Substitutions in an antibody Fv designed against a family 3 O-methyltransferase

The target is a family 3 O-methyltransferase from the Terrabacteria group of bacteria.

Target sequence: MKARSDALLKPAQARYLEGLLPERDPVARAIEAHARAHGVPIVDPEVGVFLYIAARSAGVRRALEIGTATGYSALWIARALPPEGRLVTIDIDPERQAFARERWQEAGVSERVETRLGPALEVLPTLQGPFDLLFIDAVKQEYRAYLERALPLLQPGAVVLADNVLWKGRIAEGRRDAETEALRAFNAFVTRHPRLTALLLPIGDGLLYAIVH

Starting Fv, numbered sequentially along each chain: VH: DVQLQESGPSLVKPSQTLSLTCSVTGDSITNDLWSWIRKFPGNRLEYMGYVAYNGKTRYNPSLKSRISITRDTSKNQYYLDLNSVTTEDTATYYCANFALNYWGQGTLVTVSA VL: DIVLTQSPATLSVTPGNSVSLSCRASQSVEVLLHWYQQKSHESPRLLIKAASTLESGIPSRFSGSGSGTDFTLSINSVETEDFGMYFCQQNFNRPKTFGGGTKLEIK

Predicted structure:
């Protein structure tokens, strides 16, 4: 029934849901403000809340993130971890990771977060599993490769999440650009994968939510 | 248990290069980002820049091409070079980690003829 | 660059009394404002992070408040070891910048 012309949110419904989001701590709000001021992409706040809930619900103790950026999603995941839990986060940009590390220290979660610097496809082979959670939010054309390289590191029952899987609605249009085609291929790959039970959620810019068998 | 110690000359002549060493103990310098800060007479503090764990650097634009921060992971040390100094570069120089919660004791460097 | 303006420049207080120190930012830094203490012949010591979070090992008589452009460090019942310089510092924009300081001295 979502294919009906009014199956998605109208502006008033979107504002209603946004107004009901949990209060974000001051550091999370500061990252959001910085992102607006500098045009830096971050996950929508509703996706951040979802990451927290998913990690807590699955009892995640060891998480892997591909795409650190300014540290917004990592903050949400790290807060969901127990004191002994760890998040490994990968980014190619040391300045973005430096900004993120400052935010994690200010938020009191820096001891739970380990950064790795480099192209994710080069870093992933150097990591040791198992991981309870994978979050993908980096180069869109590499999403499938990220999942293929990370999957051996995930234990059964691990949660897999990926942002931007609707790509501003473009995946449902006739677009042929490299990012849109790569995300369509990723969506087909993950939903047909024999080791995954996957659902694409229409929150934010589309969120993959899957569990590993 | 992280400790930082500055070392280097206390007197530098104008137009020369100011060179300082920070020795880090209690942790590997590959585990953090490492900063230089200076305090001028009159208590003005200036953040000078940092070196990242992969060797990349970021400098305060006010220092532009005069500053270089480097590291030697085998000695667990990082370094400040400030070129073409003037008497206005007289300050107490501090090394610190990126979060600025671990500081060295500081070293006064006087620039005079 | 974000300019941090501290006031007053000097604050004289009798031990046992309470004081407040002000820091104003030239533009919003959200809560990414930190407070440092520096005593004579010592390095700066982090007191308060993210406007209001007390650093581990810092006495509870210290507290911080504010967001955006206006920030306050409060010291309840000043003790003799509290005299020295106090600096605010922002982490919102590069470069990191410090305030000009407030000297806390005995009255």
């Amino acid at each position: 029934m979502k294919a009906r012309s009014d199956a998605l949110l109208k502006p008033a419904q979107a504002r209603y849901l946004e107004g009901l989001l949990p209060e974000r701590d001051p550091v999370a709000r500061a990252i959001e403000a910085h992102a607006r001021a500098h045009g830096v992409p971050i996950v929508d706040p509703e996706v951040g809340v979802f990451l927290y809930i998913a990690a807590r619900s699955a009892g995640v103790r060891r998480a892997l993130e591909i795409g650190t950026a300014t540290g917004y999603s990592a903050l949400w995941i790290a807060r969901a971890l127990p004191p002994e839990g760890r998040l490994v986060t990968i980014d190619i940009d040391p300045e973005r990771q430096a900004f993120a590390r400052e935010r994690w220290q200010e938020a009191g979660v820096s001891e739970r977060v380990e950064t790795r610097l480099g192209p994710a496809l080069e870093v992933l082979p150097t990591l040791q599993g198992p991981f309870d959670l994978l979050f993908i939010d980096a180069v869109k054309q590499e999403y499938r490769a990220y999942l293929e390289r990370a999957l051996p590191l995930l234990q059964p029952g691990a949660v897999v999440l990926a942002d931007n899987v609707l790509w501003k609605g473009r995946i449902a249009e006739g677009r042929r650009d490299a990012e849109t085609e790569a995300l369509r291929a990723f969506n087909a790959f993950v939903t047909r994968h024999p080791r995954l039970t996957a659902l694409l959620l229409p929150i934010g810019d589309g969120l993959l939510y899957a569990i590993v068998h | 248990d992280v400790q930082l110690q500055e070392s280097g000359p206390s007197l530098v002549k104008p137009s020369q290069t100011l060179s300082l060493t920070c020795s880090v103990t209690g942790d590997s310098i590959t585990n953090d980002l490492w900063s230089w800060i200076r305090k001028f007479p009159g208590n003005r503090l200036e953040y000078m820049g940092y070196v990242a764990y992969n060797g990349k650097t970021r400098y305060n634009p006010s220092l532009k091409s005069r500053i270089s921060i480097t590291r030697d992971t085998s000695k667990n040390q990082y370094y400040l070079d400030l070129n073409s100094v003037t008497t206005e570069d007289t300050a107490t120089y501090y090394c610190a980690n990126f979060a600025l919660n671990y500081w060295g004791q500081g070293t006064l460097v006087t620039v005079s003829a | 660059d974000i300019v941090l303006t501290q006031s007053p420049a000097t604050l004289s207080v009798t031990p046992g009394n309470s004081v407040s120190l002000s820091c104003r930012a030239s533009q919003s830094v959200e809560v990414l404002l930190h407070w440092y203490q520096q005593k004579s012949h010592e390095s700066p010591r982090l007191l308060i992070k993210a406007a209001s979070t007390l650093e581990s090992g810092i006495p509870s008589r210290f507290s911080g408040s504010g967001s955006g452009t206006d920030f306050t460090l409060s010291i309840n019942s000043v003790e003799t070891e509290d005299f020295g310089m106090y600096f605010c510092q922002q982490n919102f924009n590069r470069p990191k910048t410090f305030g000009g300081g407030t000297k806390l001295e005995i009255k």

All structures and changes in binding described here are computational predictions, not experimental observations.

Design 1 combines heavy-chain Phe98Arg in CDR-H3 with light-chain Lys96Tyr in CDR-L3. In the starting Fv, which is the initial baseline, Phe98 rests against Ala98 and Glu102 on a target helix, and Lys96 forms a salt bridge with the same glutamate. The variant looks like a worse binder than the baseline in the prediction and is set aside. It has no reliable pose, so its contacts are unknown. Tyrosine cannot keep the salt bridge, and arginine may suit the small nonpolar Ala98 poorly, but the two effects cannot be separated.

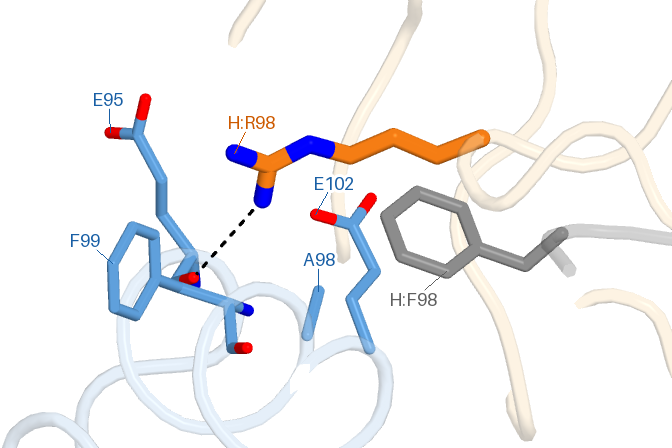
Heavy-chain Phe98Arg near target Glu95, Ala98, Phe99 and Glu102, with the old side chain in gray, the new one in orange and target residues in blue. These views use one predicted model apiece and draw its polar contacts as dashes; some don't hold up in repeat predictions, and the text doesn't count them.

Design 2 pairs heavy-chain Leu33Tyr in CDR-H1 with light-chain Val31Leu in CDR-L1. Leu33 contacts target Ala98, while Val31 lies against target Pro26 on a second helix. In silico, affinity declines sharply relative to the baseline, and neither substitution is kept. The model cannot place this variant with confidence. Both side chains grow, so crowding at one or both of these nonpolar contacts is a plausible cause.

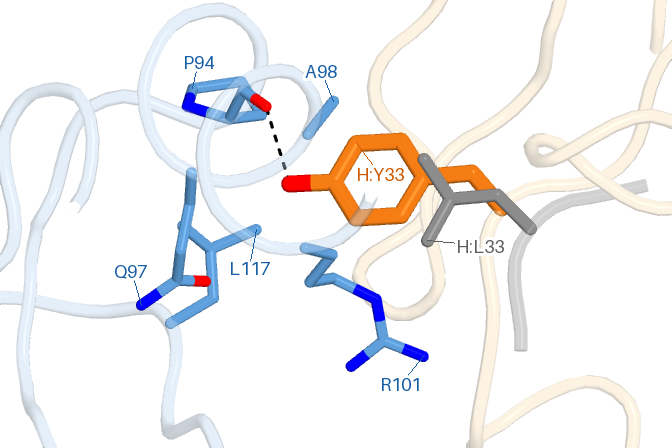
Heavy-chain Leu33Tyr with target Pro94, Gln97, Ala98, Arg101 and Leu117.

Design 3 makes the single substitution heavy-chain Phe98Leu, at the ring that touches target Ala98 and Glu102. The prediction is that it may render the Fv more potent at binding the target, and this design becomes the baseline. Leucine keeps both contacts, and light-chain Lys49 gains a hydrogen bond to the backbone of target Gln105. A smaller side chain that is still hydrophobic may let the Fv settle a little differently against the helix.

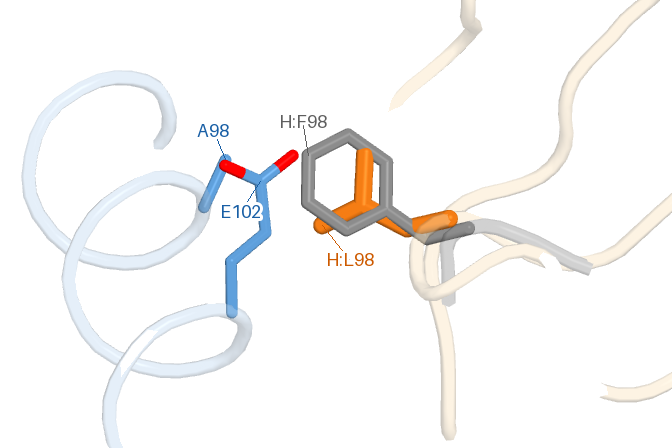
Heavy-chain Phe98Leu with target Ala98 and Glu102.

Design 4 introduces heavy-chain Asn31Ser in CDR-H1 and light-chain Glu30Tyr in CDR-L1. Asn31 makes a backbone hydrogen bond to target Arg101, and Glu30 lies over target Ala30 and Ala33. This variant is modelled as a worse binder, so the baseline stands. Ser31 preserves the hydrogen bond and Tyr30 covers the same alanines, which leaves the decline unexplained by the contacts. Losing a negative charge near target Arg29 is one possibility, although the serine could also contribute.

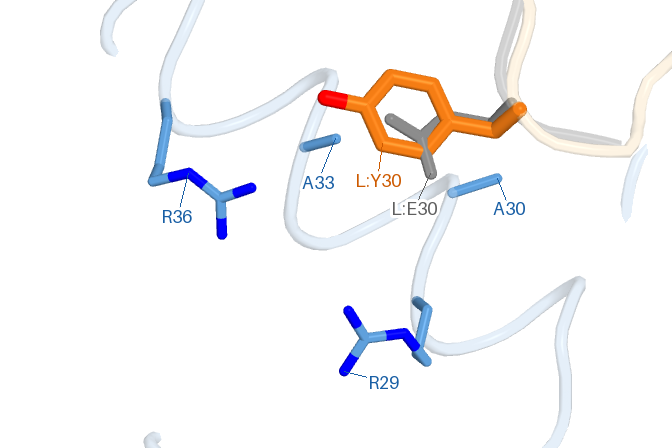
Light-chain Glu30Tyr with target Arg29, Ala30, Ala33 and Arg36.

Design 5 carries two light-chain substitutions, Leu32Ile in CDR-L1 and Arg94Thr in CDR-L3. Leu32 reaches both target helices, touching Ala30 and Arg103, and in the current baseline Arg94 forms a salt bridge with target Glu102. Computed affinity falls far below that of the baseline, and the pair is dropped. No dependable pose emerges. Isoleucine branches closer to the backbone than leucine and may fit between the helices less well, while threonine gives up the charge pair. Either change could be responsible.

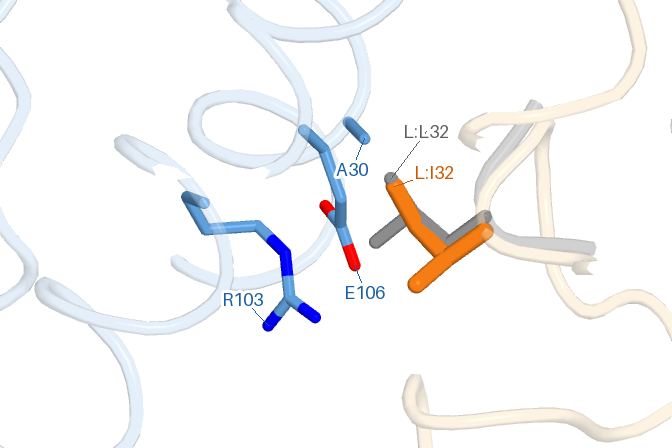
Light-chain Leu32Ile with target Ala30, Arg103 and Glu106.

Design 6 combines light-chain Leu32Trp with light-chain Phe92Ile in CDR-L3. Leu32 sits against target Ala30 and Arg103, and Phe92 covers target Ala33 and His34. Together the substitutions may render the Fv much less potent at binding, according to the model, and they are not carried forward. The binding mode is uncertain. Tryptophan may be too bulky for the space leucine fills, and isoleucine lacks the flat aromatic face that phenylalanine can offer a histidine.

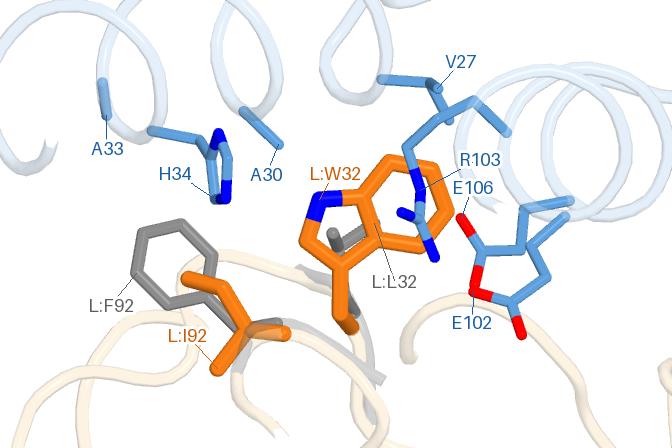
Light-chain Leu32Trp and Phe92Ile, laid onto the earlier design's pose, with target Ala30, Ala33, His34, Arg103 and Glu106.

Design 7 tests light-chain Glu30Leu alone, replacing the acidic side chain that lies over target Ala30 and Ala33. The variant looks like a far worse binder in the prediction, and Glu30 is retained. Leucine touches the same alanines, so the contacts do not account for the loss. Both tyrosine and leucine remove the charge here, which suggests that glutamate offers a longer-range attraction to nearby target arginines, or simply suits a partly exposed site better.

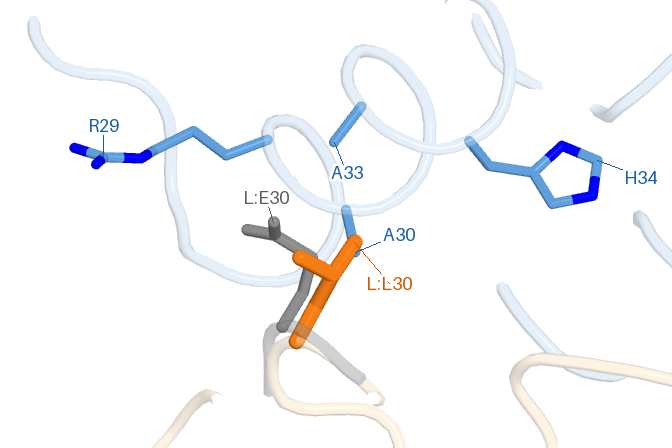
Light-chain Glu30Leu with target Arg29, Ala30, Ala33 and His34.

Design 8 makes the substitution heavy-chain Asp32Glu in CDR-H1, where the aspartate forms a salt bridge with target Arg101. In silico, affinity declines relative to the baseline, which is left unchanged. Glu32 makes only marginal contact with the arginine. The charge is the same, so the extra methylene group probably moves the carboxylate out of position for the salt bridge.

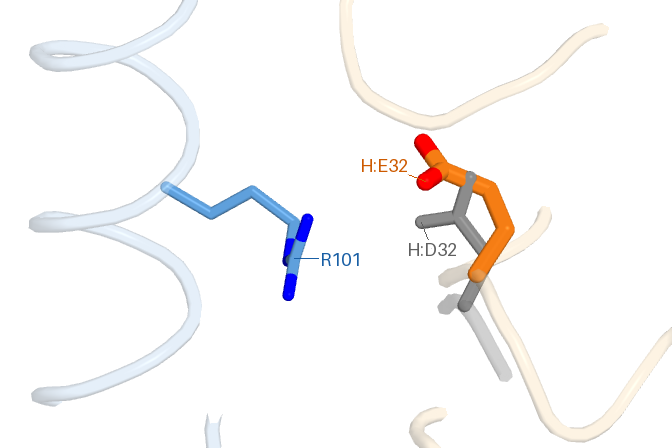
Heavy-chain Asp32Glu with target Arg101.

Design 9 combines heavy-chain Tyr53Ser in CDR-H2 with heavy-chain Leu98Phe, which restores the starting residue. Tyr53 hydrogen bonds to target Gln97 and leans on Leu117 in a target strand, while Leu98 contacts target Ala98 and Glu102. The pair is predicted to make the Fv a more potent binder and gives the new baseline. Ser53 only grazes target Pro94 and Leu117, and Phe98 keeps the contacts of the leucine. Heavy-chain Leu33 now packs against target Pro94 and Glu95, and heavy-chain Tyr50 against Glu95. Hydrogen bonds are lost from heavy-chain Asn31 to target Arg101, from light-chain Lys49 to target Gln105 and from light-chain Asn91 to target Arg103.

This design differs from the starting Fv only by Tyr53Ser and ranks above it, so serine is favored when Phe98 is present. Removing the large ring may let the heavy chain close in on the start of the target helix. Whether Leu98 would also help alongside Ser53 is untested.

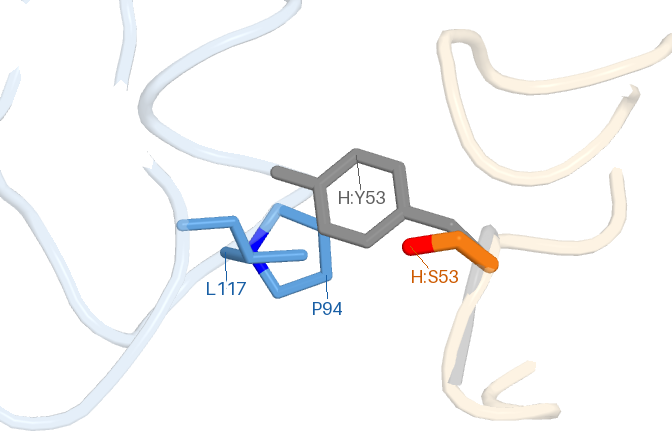
Heavy-chain Tyr53Ser with target Pro94 and Leu117, the old binder laid onto the new pose.

Design 10 introduces light-chain Thr53Ile in CDR-L2 and light-chain Arg94Met. Thr53 just brushes target Glu106, and Arg94 has no persistent target contact in the current baseline. The variant looks like a better binder in the model, and both substitutions pass into the baseline. Ile53 packs against Glu106, while Met94 makes only light contact with target Glu95. Heavy-chain Lys56 moves its salt bridge from target Glu95 to Asp93 and takes over a contact with target Pro94 from heavy-chain Asn54. Heavy-chain Phe98 shifts from target Glu102 to Glu95. Isoleucine may cover the aliphatic part of Glu106 better than threonine does, but the gain cannot be assigned to either substitution alone.

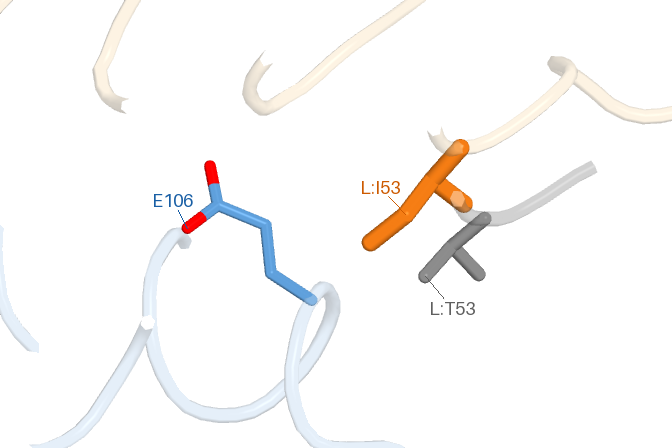
Light-chain Thr53Ile with target Glu106.

Design 11 pairs heavy-chain Phe98Val with light-chain Leu32Glu. Phe98 now rests on target Glu95 and Ala98, and Leu32 on target Ala30, Phe99 and Arg103. Predicted affinity drops steeply, and the baseline is kept. The variant cannot be positioned reliably. Valine may be too short to fill a site that accepts phenylalanine and leucine. Glutamate, despite the nearby Arg103, would bring a charge into a largely nonpolar contact close to target Glu102 and Glu106.

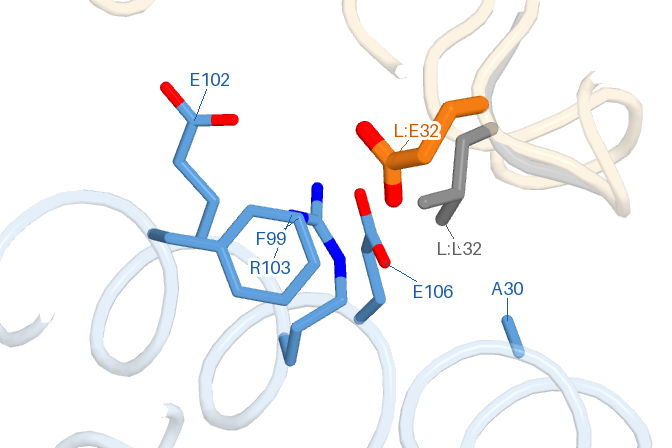
Light-chain Leu32Glu, laid onto the earlier design's pose, with target Ala30, Phe99, Glu102, Arg103 and Glu106.

Design 12 combines light-chain Ala50Arg in CDR-L2 with light-chain Phe92Ile. Ala50 sits against target Glu106. Phe92 spans target Ala33, His34, Ala37 and His38, and makes a backbone hydrogen bond to His38. The model suggests that these substitutions render the Fv far less potent at binding, and neither is adopted. The pose is again unresolved. Arginine complements Glu106 in charge but may not fit where alanine does. Both designs containing Ile92 fare badly, which is consistent with a need for the aromatic ring, although each carries a second substitution.

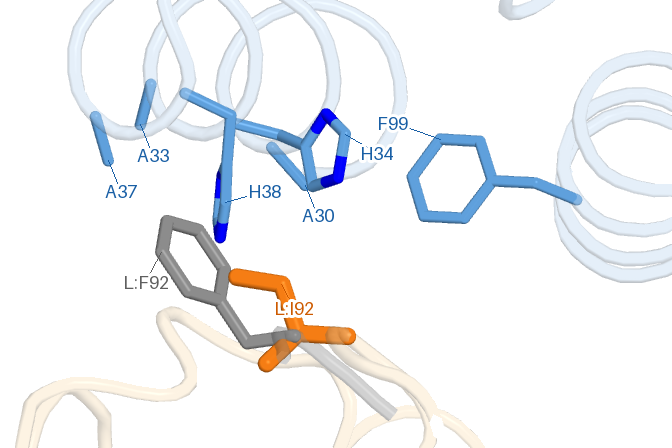
Light-chain Phe92Ile with target Ala30, Ala33, His34, Ala37, His38 and Phe99.

Design 13 makes the substitution heavy-chain Lys56Asn in CDR-H2. The lysine forms a salt bridge with Asp93 in a target loop and lies against target Pro94. The variant looks like neither a better nor a worse binder in the prediction, and Lys56 stays. Asparagine loses the salt bridge and scarcely reaches Pro94. This charge pair therefore seems to add little, perhaps because water competes for both partners.

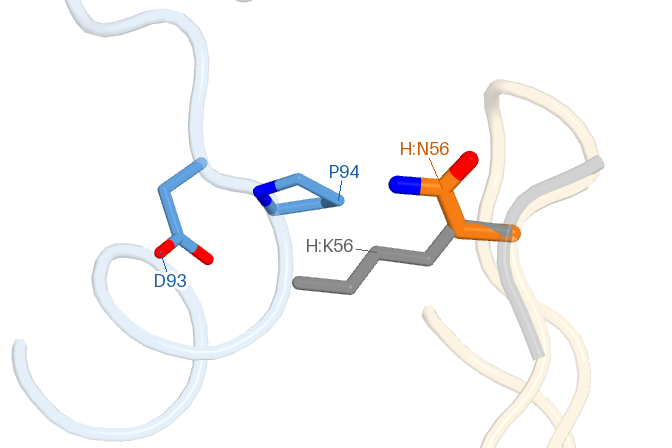
Heavy-chain Lys56Asn with target Asp93 and Pro94.

Design 14 pairs heavy-chain Leu33Ile with light-chain Asn91Ser in CDR-L3. Leu33 contacts target Pro94, Glu95 and Ala98, whereas Asn91 only skims target Phe99 and Glu102. In silico, affinity is on par with the baseline, which is retained. Ile33 keeps the contacts of the leucine, and Ser91 hydrogen bonds to target Arg103. Heavy-chain Phe98 moves from target Glu95 back to Glu102, light-chain Lys49 meets target Glu106, and light-chain Phe92 loses its hydrogen bond to target His38. These gains and losses may roughly cancel.

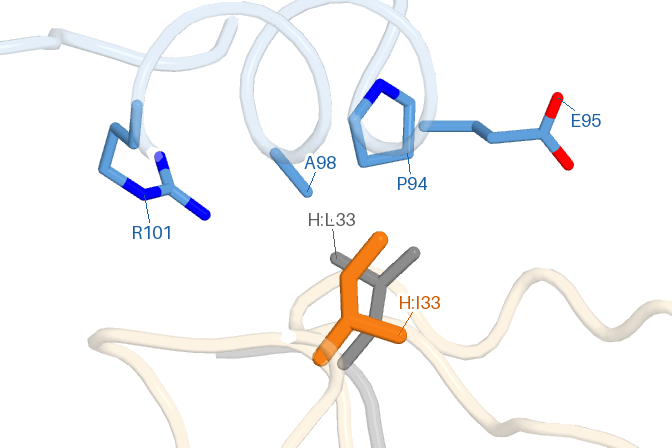
Heavy-chain Leu33Ile with target Pro94, Glu95, Ala98 and Arg101.

The best Fv overall is design 10, which differs from the start by heavy-chain Tyr53Ser and light-chain Thr53Ile and Arg94Met. It is predicted to bind far better than the starting Fv, and its interface is modelled with confidence.

Its sequence is: VH: DVQLQESGPSLVKPSQTLSLTCSVTGDSITNDLWSWIRKFPGNRLEYMGYVASNGKTRYNPSLKSRISITRDTSKNQYYLDLNSVTTEDTATYYCANFALNYWGQGTLVTVSA VL: DIVLTQSPATLSVTPGNSVSLSCRASQSVEVLLHWYQQKSHESPRLLIKAASILESGIPSRFSGSGSGTDFTLSINSVETEDFGMYFCQQNFNMPKTFGGGTKLEIK

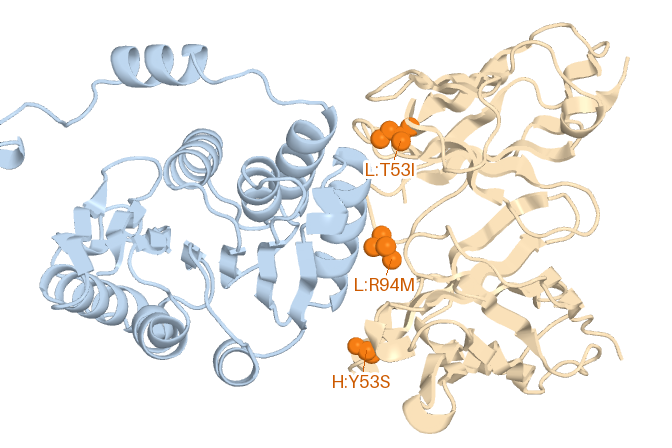
The whole final complex, with the target in pale blue, the binder in pale orange and the side chains that differ from the start as orange spheres.

The predictions favor a binder that covers two target helices, Pro26 to His38 and Pro94 to Glu106, with closely fitted nonpolar side chains. On the heavy chain, this means leucine or isoleucine at position 33, phenylalanine or leucine at 98, and a small serine in place of tyrosine at 53. On the light chain, the favored set is Val31 against target Pro26, Leu32 between the helices, Phe92 over target Ala33 to His38, and Ala50 and Ile53 against target Glu106, with Ile53 accompanied by Met94. Much of the evidence for these packing positions comes from paired substitutions and is correspondingly tentative.

Among the charged residues, the predictions support keeping light-chain Glu30 and the short heavy-chain Asp32. The best design also retains salt bridges from heavy-chain Arg58 to target Glu95 and from light-chain Lys96 to target Glu102, while that of heavy-chain Lys56 appears dispensable. The predictions argue against a hydrophobic replacement for light-chain Glu30, against adding bulk or charge at the snug nonpolar contacts, and against assuming that a similar side chain will always serve as well.